Q: The target is the recombination protein NinG from Pseudomonadota, possibly a single domain of it: MRKERLKSRTDHLREAQAVINRYVRLRDDHLGCVSCDKPATWGGQWHCSHFRSVGAAPQLRFNLWNMNKSCSACNNHLSGNLMAYRPRLIEKIGQAKVDRLESDNSVARHDIPYLKRLKAVFSKKIRRLEARRKCSAA

The starting nanobody, numbered sequentially along its chain, is: EVQLVESGGGLVQPGGSLRLSCAASDYISSFDELGWYRQAPGKGREFVAAIDSDGDTDYADSVKGRFTISRDNSKNTVYLQMNSLRAEDTAVYYCAATEFNDLNPDYWGQGTQVTVSS

The two are predicted to dock like this:
Amino acid sequence: MRKERLKSRTDHLREAQAVINRYVRLRDDHLGCVSCDKPATWGGQWHCSHFRSVGAAPQLRFNLWNMNKSCSACNNHLSGNLMAYRPRLIEKIGQAKVDRLESDNSVARHDIPYLKRLKAVFSKKIRRLEARRKCSAA
Amino acid sequence: EVQLVESGGGLVQPGGSLRLSCAASDYISSFDELGWYRQAPGKGREFVAAIDSDGDTDYADSVKGRFTISRDNSKNTVYLQMNSLRAEDTAVYYCAATEFNDLNPDYWGQGTQVTVSS
């Protein structure tokens, strides 16, 4: 008797997104909000926001150049803060990478094997980053 | 334009070994991930193995313990050592390179045939 039922693609998608969002917040822990002046020391809840939205560019959903730490205000009221996002992203990753994000018209290929692999790889990366932060914070 | 060229495929008996090579036209150190995928007739392309810029490796469950991915930056080449080959390993094997750091390959080779048959 199985303790856990088979997961749908949508379940895997949601889980993969949660894992990679956590990785992005850890990667950017030393930075403030990507799209406003809130500093790294801000006490509110940090999110992960997409430069090109999941709806507009589903193929970039897990692209690490397209995903950056943001404050709740920018994340929740998001469509208006794209004007601030773009120049700050150029400063962070460079013009060539932003141009590549904006010109990408590829087709999303997020099947279940890919999503499982994404979760496994980034869960490992998260554990490594958390271990280093523990040592540094101590 | 990035070009990836596979070699080393062929016919081998079950339990045998092959070593695939992938030569790249650009420095392999510039990619976030290099890997191998395979496609059997009538099936979709599936992940086999990958190695990232930090040297970390990842394998499909079906090949763990039998296949080893490695790279030689000085020769600009990625390798797949395939041991204990089985009939179900029969496929066209493709080299792949990822630039976007999202585990989704941007460049593909033309493929090399591996046939495991008694």

A: Every structure and binding change here is a model's prediction, not a measurement.

Q: Could D102Y with D106T cost the binder some of its grip?

A: Yes, the predicted grip loosens sharply. In the binder's CDR3, Asp102 hydrogen-bonds through its backbone to target Tyr114, while Asp106 has no steady contact. The mutant finds no reliable pose, so neither substitution can be singled out.

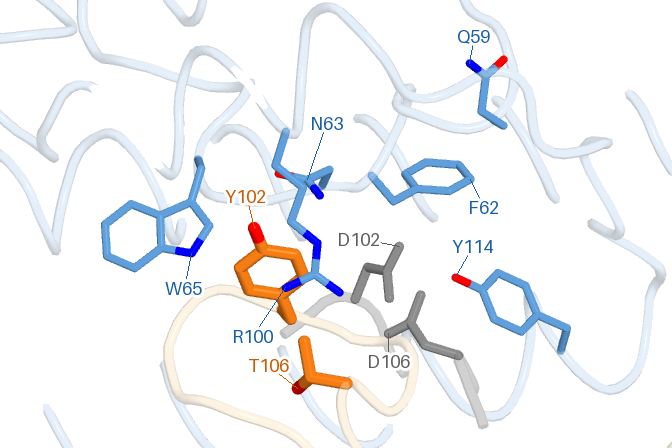
D102Y and D106T near target Phe62, Asn63 and Tyr114, with old side chains gray, new ones orange and target residues blue. Only one of the repeated predictions is pictured each time, with dashes for its possible hydrogen bonds; a bond that most other predictions lack is treated as absent in the text.

Q: How would E33Q with D102S change engagement with the target?

A: Predicted engagement weakens. Binder Glu33, in CDR1, forms a salt bridge with target Arg117, which neutral glutamine reduces to a hydrogen bond. Ser102 adds contacts with target Phe62 and Phe122, but binder Leu103 loses Phe122. Either loss may contribute.

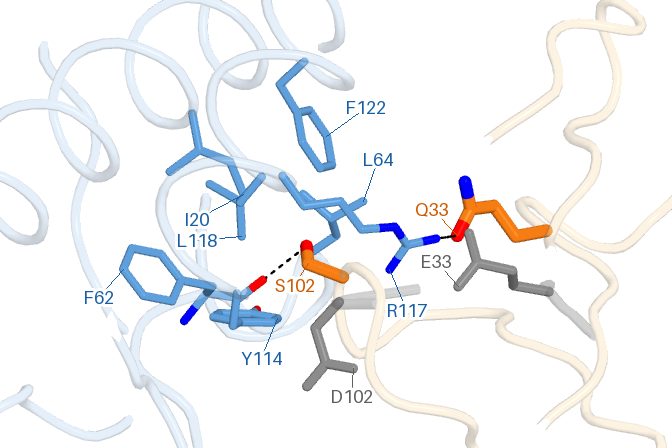
D102S and E33Q with target Phe62, Tyr114, Arg117 and Phe122.

Q: Should the mutant with D52V and F100H bind worse than the working design?

A: Yes, it is predicted to bind worse. Valine cannot keep the salt bridge from Asp52, in CDR2, to target Lys125. In CDR3, Phe100 rests against target Asn63, Trp65 and Arg100, whereas histidine keeps only Trp65. A new bridge from binder Asp54 to target Arg128 apparently fails to compensate.

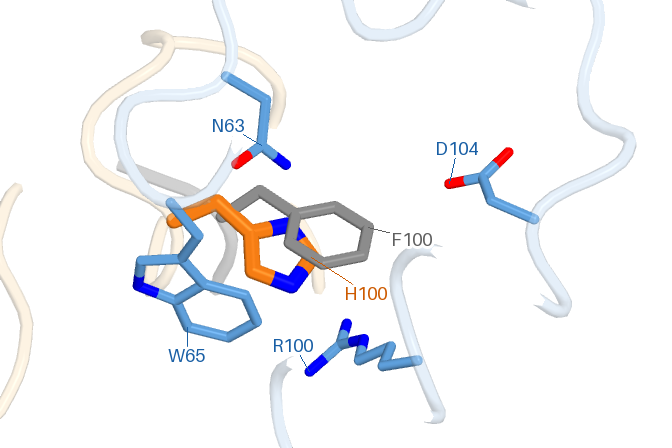
F100H with target Asn63, Trp65, Arg100 and Asp104.

Q: Could F100Y with Y107R loosen the grip?

A: No, the modelled grip stays about the same. Tyr100 keeps the ring's packing and adds a hydrogen bond to target Asp104. At binder position 107, arginine replaces a glancing contact with a positive charge near target Arg100. Gain and repulsion may cancel, and the working design is unchanged.

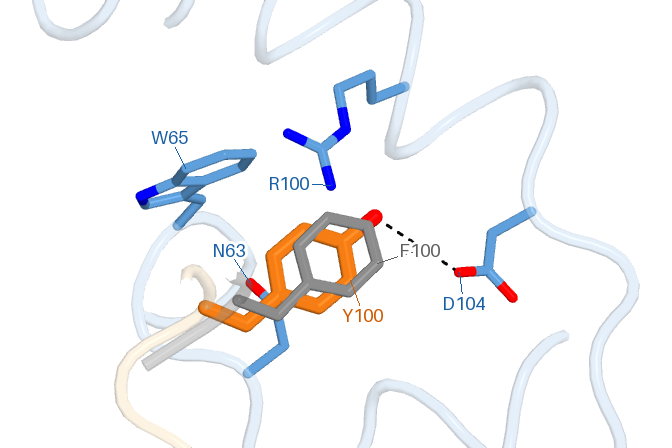
F100Y with target Asn63, Trp65, Arg100 and Asp104.

Q: What would A50T with D102S do to engagement?

A: Predicted engagement weakens greatly, with no dependable pose. Binder Ala50, in CDR2, only grazes target Arg117. Ser102 allowed a pose alongside E33Q, so suspicion falls on the bulkier, branched threonine, though it is never tried alone.

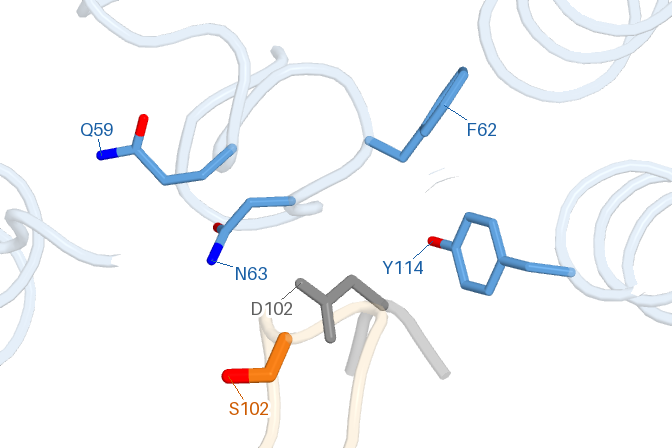
D102S laid onto the earlier design's pose, with target Gln59, Phe62, Asn63 and Tyr114.

Q: Should we expect worse binding from E33L with D58R?

A: Yes, far worse, and the model cannot place the binder convincingly. Glu33 and Asp58, in CDR2, both form salt bridges with target Arg117. Removing both acids and putting a positive charge beside that arginine plausibly undoes an anchor.

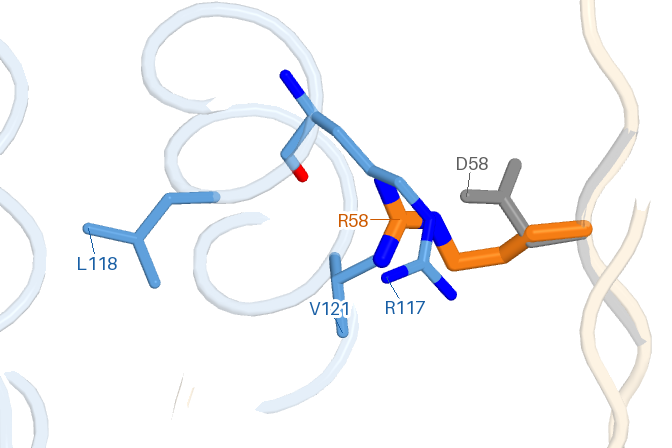
D58R laid onto the earlier design's pose, with target Arg117, Leu118 and Val121.

Q: Could E33Y with N101P cost some grip?

A: No, the predicted grip tightens, and both substitutions enter the working design. Tyr33 gives up the salt bridge and just brushes target Arg117, Val121 and Lys125. In CDR3, Asn101 touches only target Leu64, while proline also lies against Asn63 and Trp65 and makes a backbone hydrogen bond with Leu64. Its ring may hold the loop in a fitting shape, though the substitutions are not separated.

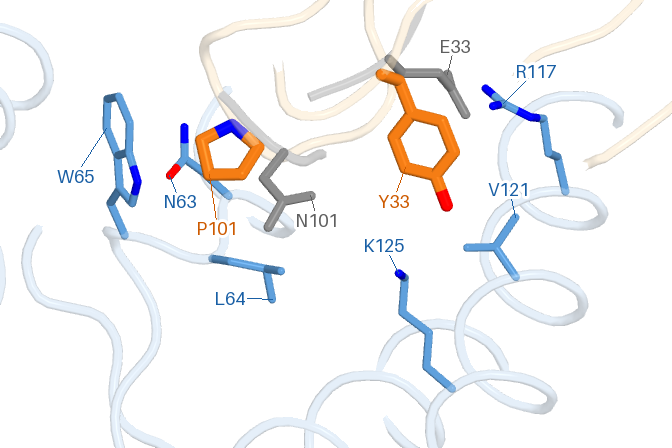
N101P and E33Y with target Asn63, Leu64, Trp65, Arg117, Val121 and Lys125.

Q: How would E99S with N104K, both in CDR3, alter engagement?

A: Predicted engagement strengthens, and both are carried forward. Ser99 trades a salt bridge to target Arg100 for a hydrogen bond. Binder Lys104 keeps asparagine's packing on target Tyr114 and adds hydrogen bonds to His110 and the Gln59 backbone. Its longer reach may outweigh the lost bridge.

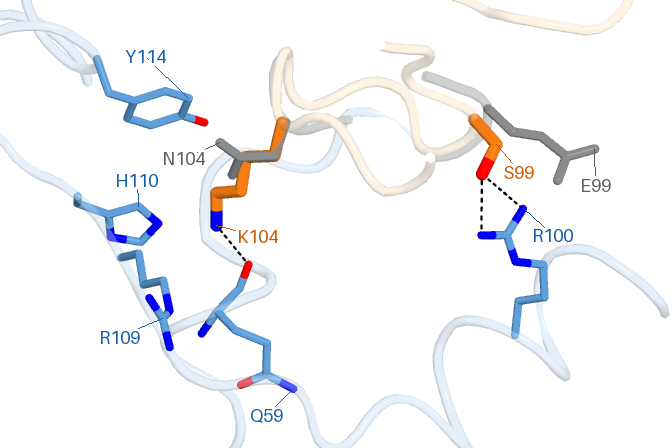
N104K and E99S with target Gln59, Arg100, His110 and Tyr114.

Q: Would F100L with K104V bind worse than this working design?

A: Yes, the prediction is worse. Binder Phe100 now touches target Trp65, Arg100 and Asp104, and leucine loses the last of these. Valine still meets target Tyr114 but cannot make lysine's hydrogen bonds. Both losses could matter.

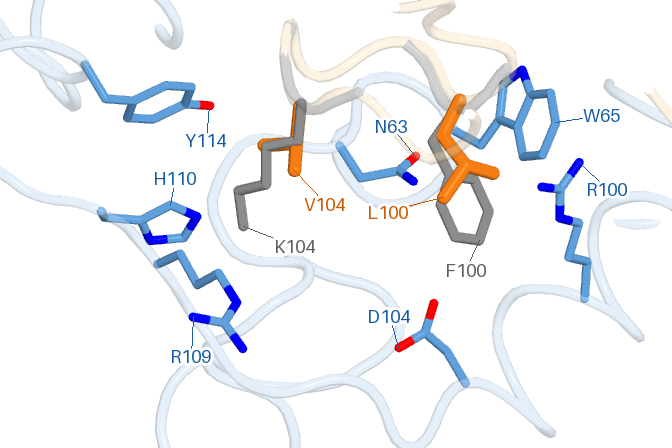
F100L and K104V with target Trp65, Arg100, Asp104, His110 and Tyr114.

Q: Could T98D with F100R weaken the grip?

A: No, the computed grip is roughly as before, and neither is kept. Binder position 98, in CDR3, has no steady contact either way. Arginine loses phenylalanine's packing and sits near the like-charged target Arg100. The contacts do not explain why this is tolerated.

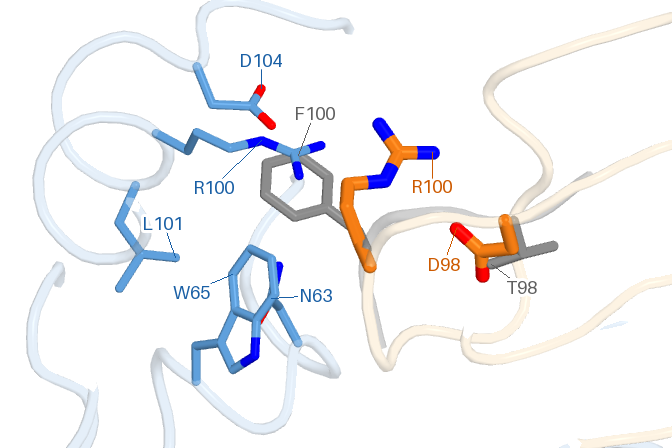
F100R and T98D with target Trp65, Arg100 and Asp104.

Q: How would Y33M with D58Y change engagement?

A: It weakens in the prediction. Met33 settles against target Val121, and Tyr58 against Ala120, Val121 and Lys124. However, target Arg117 loses its salt bridge with Asp58 and its hydrogen bond to the binder's Leu103 backbone. Added packing seems a poor substitute for an acid here.

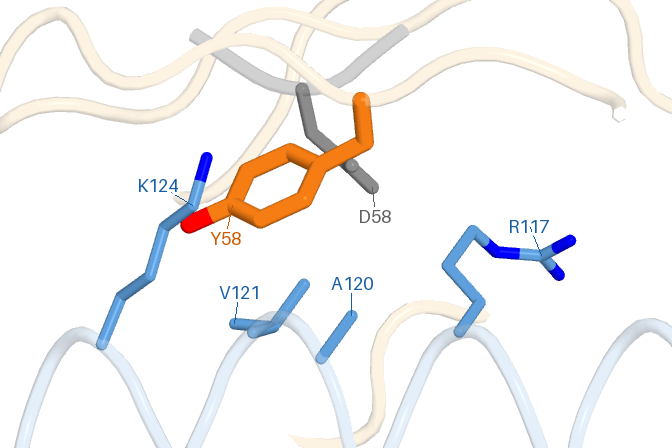
D58Y with target Arg117, Ala120, Val121 and Lys124.

Q: Should Y33E with T98D bind worse than the working design?

A: No, about the same is predicted, so neither is kept. Glu33 restores its salt bridge to target Arg117, but binder Leu103 loses its contacts with that arginine, perhaps an even trade. Asp98 makes no steady contact. This suggests that the earlier gain owed more to Pro101 than to Tyr33.

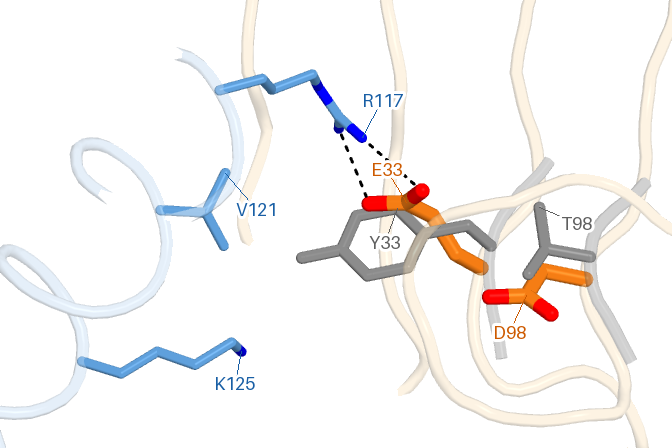
Y33E and T98D with target Arg117, Val121 and Lys125.

Q: Could D56T with F100L cost the binder grip?

A: Yes, the predicted grip loosens greatly. Asp56, in CDR2, packs against target Arg128 and forms a salt bridge with it. Threonine offers only a hydrogen bond there, plus contact with Lys124. Leu100 again misses target Asp104. The drop exceeds that of the other Leu100 mutant, hinting that the charge at 56 matters.

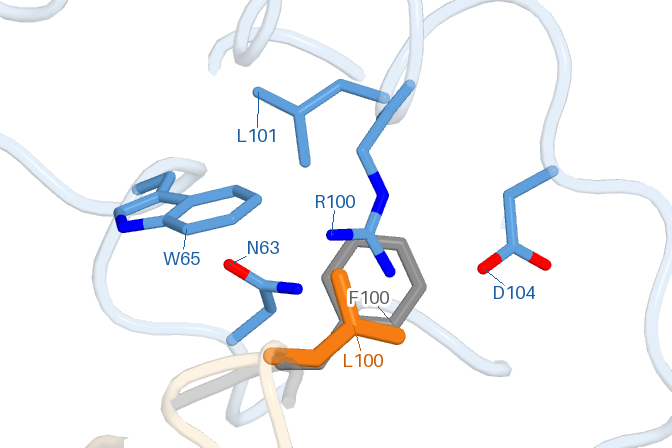
F100L with target Trp65, Arg100 and Asp104.

Q: What would F100Y with L103D do to engagement?

A: Modelled engagement falls steeply, and no trustworthy pose emerges. Binder Leu103, in CDR3, nestles against target Arg117, Leu118, Val121 and Phe122. Since Tyr100 was tolerated earlier, the likelier cause is forcing a charge onto this largely hydrophobic patch.

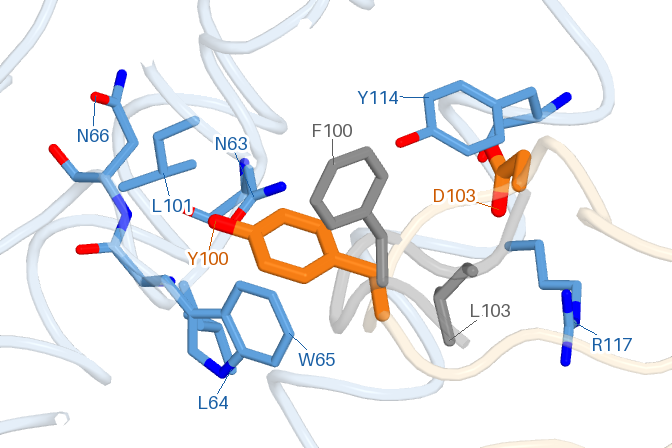
F100Y and L103D laid onto the earlier design's pose, with target Leu64, Trp65, Tyr114 and Arg117.

Q: Should the mutant with D58P and F100R bind worse?

A: Yes, far worse by prediction. Pro58 touches target Arg117 and Val121 but forfeits the salt bridge, and binder Leu103 loses its backbone hydrogen bond to Arg117. The new arginine does pair with target Asp104. As F100R was tolerated alongside T98D, proline is the stronger suspect, through lost charge or a constrained backbone.

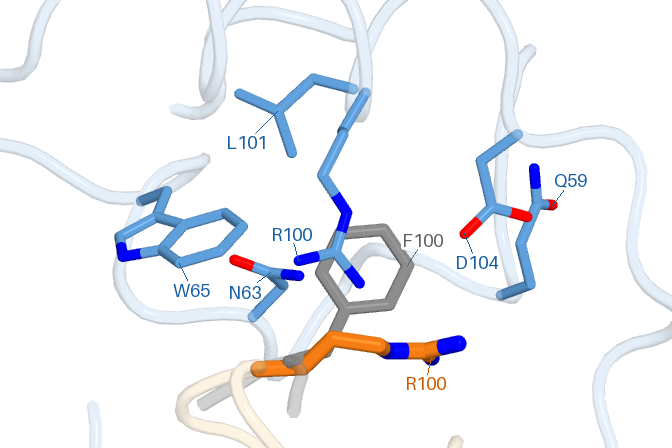
F100R with target Trp65, Arg100 and Asp104.

Q: Could Y33E with F100K cost some grip?

A: No, the predicted grip tightens, and both are kept. Glu33 regains its salt bridge to target Arg117, although Leu103's backbone bond to it goes. Lys100 preserves packing on target Trp65 and Arg100 and adds a salt bridge to Asp104. Y33E with T98D changed little, which points toward the lysine without isolating it.

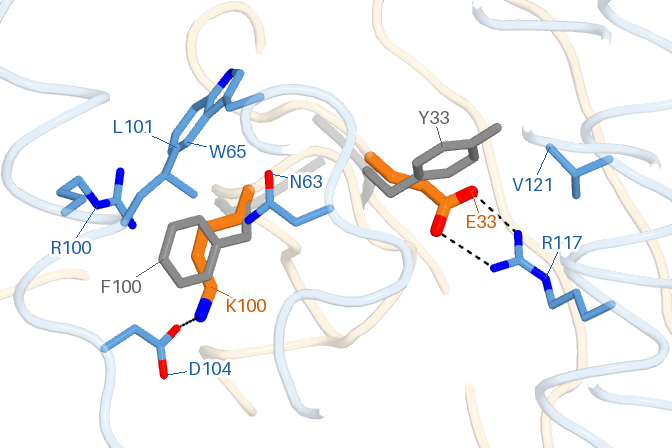
F100K and Y33E with target Trp65, Arg100, Asp104, Arg117 and Val121.

Q: Which design is best overall?

A: This last mutant, predicted to bind far better than the start. It carries E99S, F100K, N101P and N104K, with position 33 back at glutamate: EVQLVESGGGLVQPGGSLRLSCAASDYISSFDELGWYRQAPGKGREFVAAIDSDGDTDYADSVKGRFTISRDNSKNTVYLQMNSLRAEDTAVYYCAATSKPDLKPDYWGQGTQVTVSS

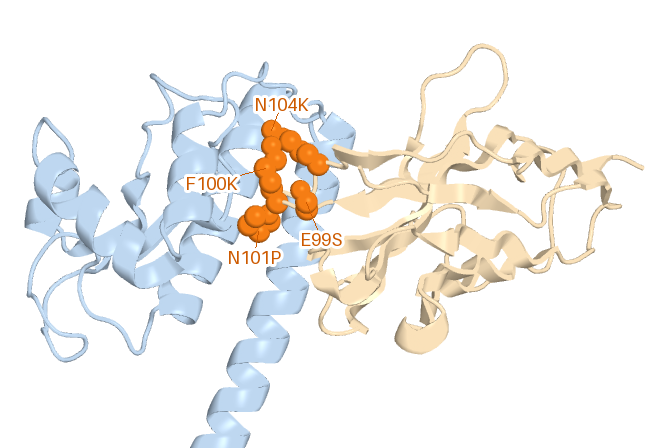
The final complex, with the target pale blue, the binder pale orange and side chains that differ from the start as orange spheres.

Q: What does this target want from a binder?

A: The predictions favor acids facing its basic helical surface: binder Asp58 and Glu33 at target Arg117, Asp52 at Lys125, and Asp56 at Arg128. Position 33 is the most forgiving, accepting tyrosine too.

In CDR3, they favor hydrophobic Leu103 against target Leu118, Val121 and Phe122, proline at 101 against Leu64 and Trp65, and lysine at 104 reaching Gln59 and His110. Binder position 100 does best with a lysine that both packs on target Trp65 and pairs with Asp104, while serine suffices at 99.

They disfavor removing the CDR2 acids, putting a charge at 103, or using leucine or histidine at 100, and give reason for caution about enlarging Ala50 or replacing Asp102. Because substitutions come in pairs, each single-position preference remains an inference.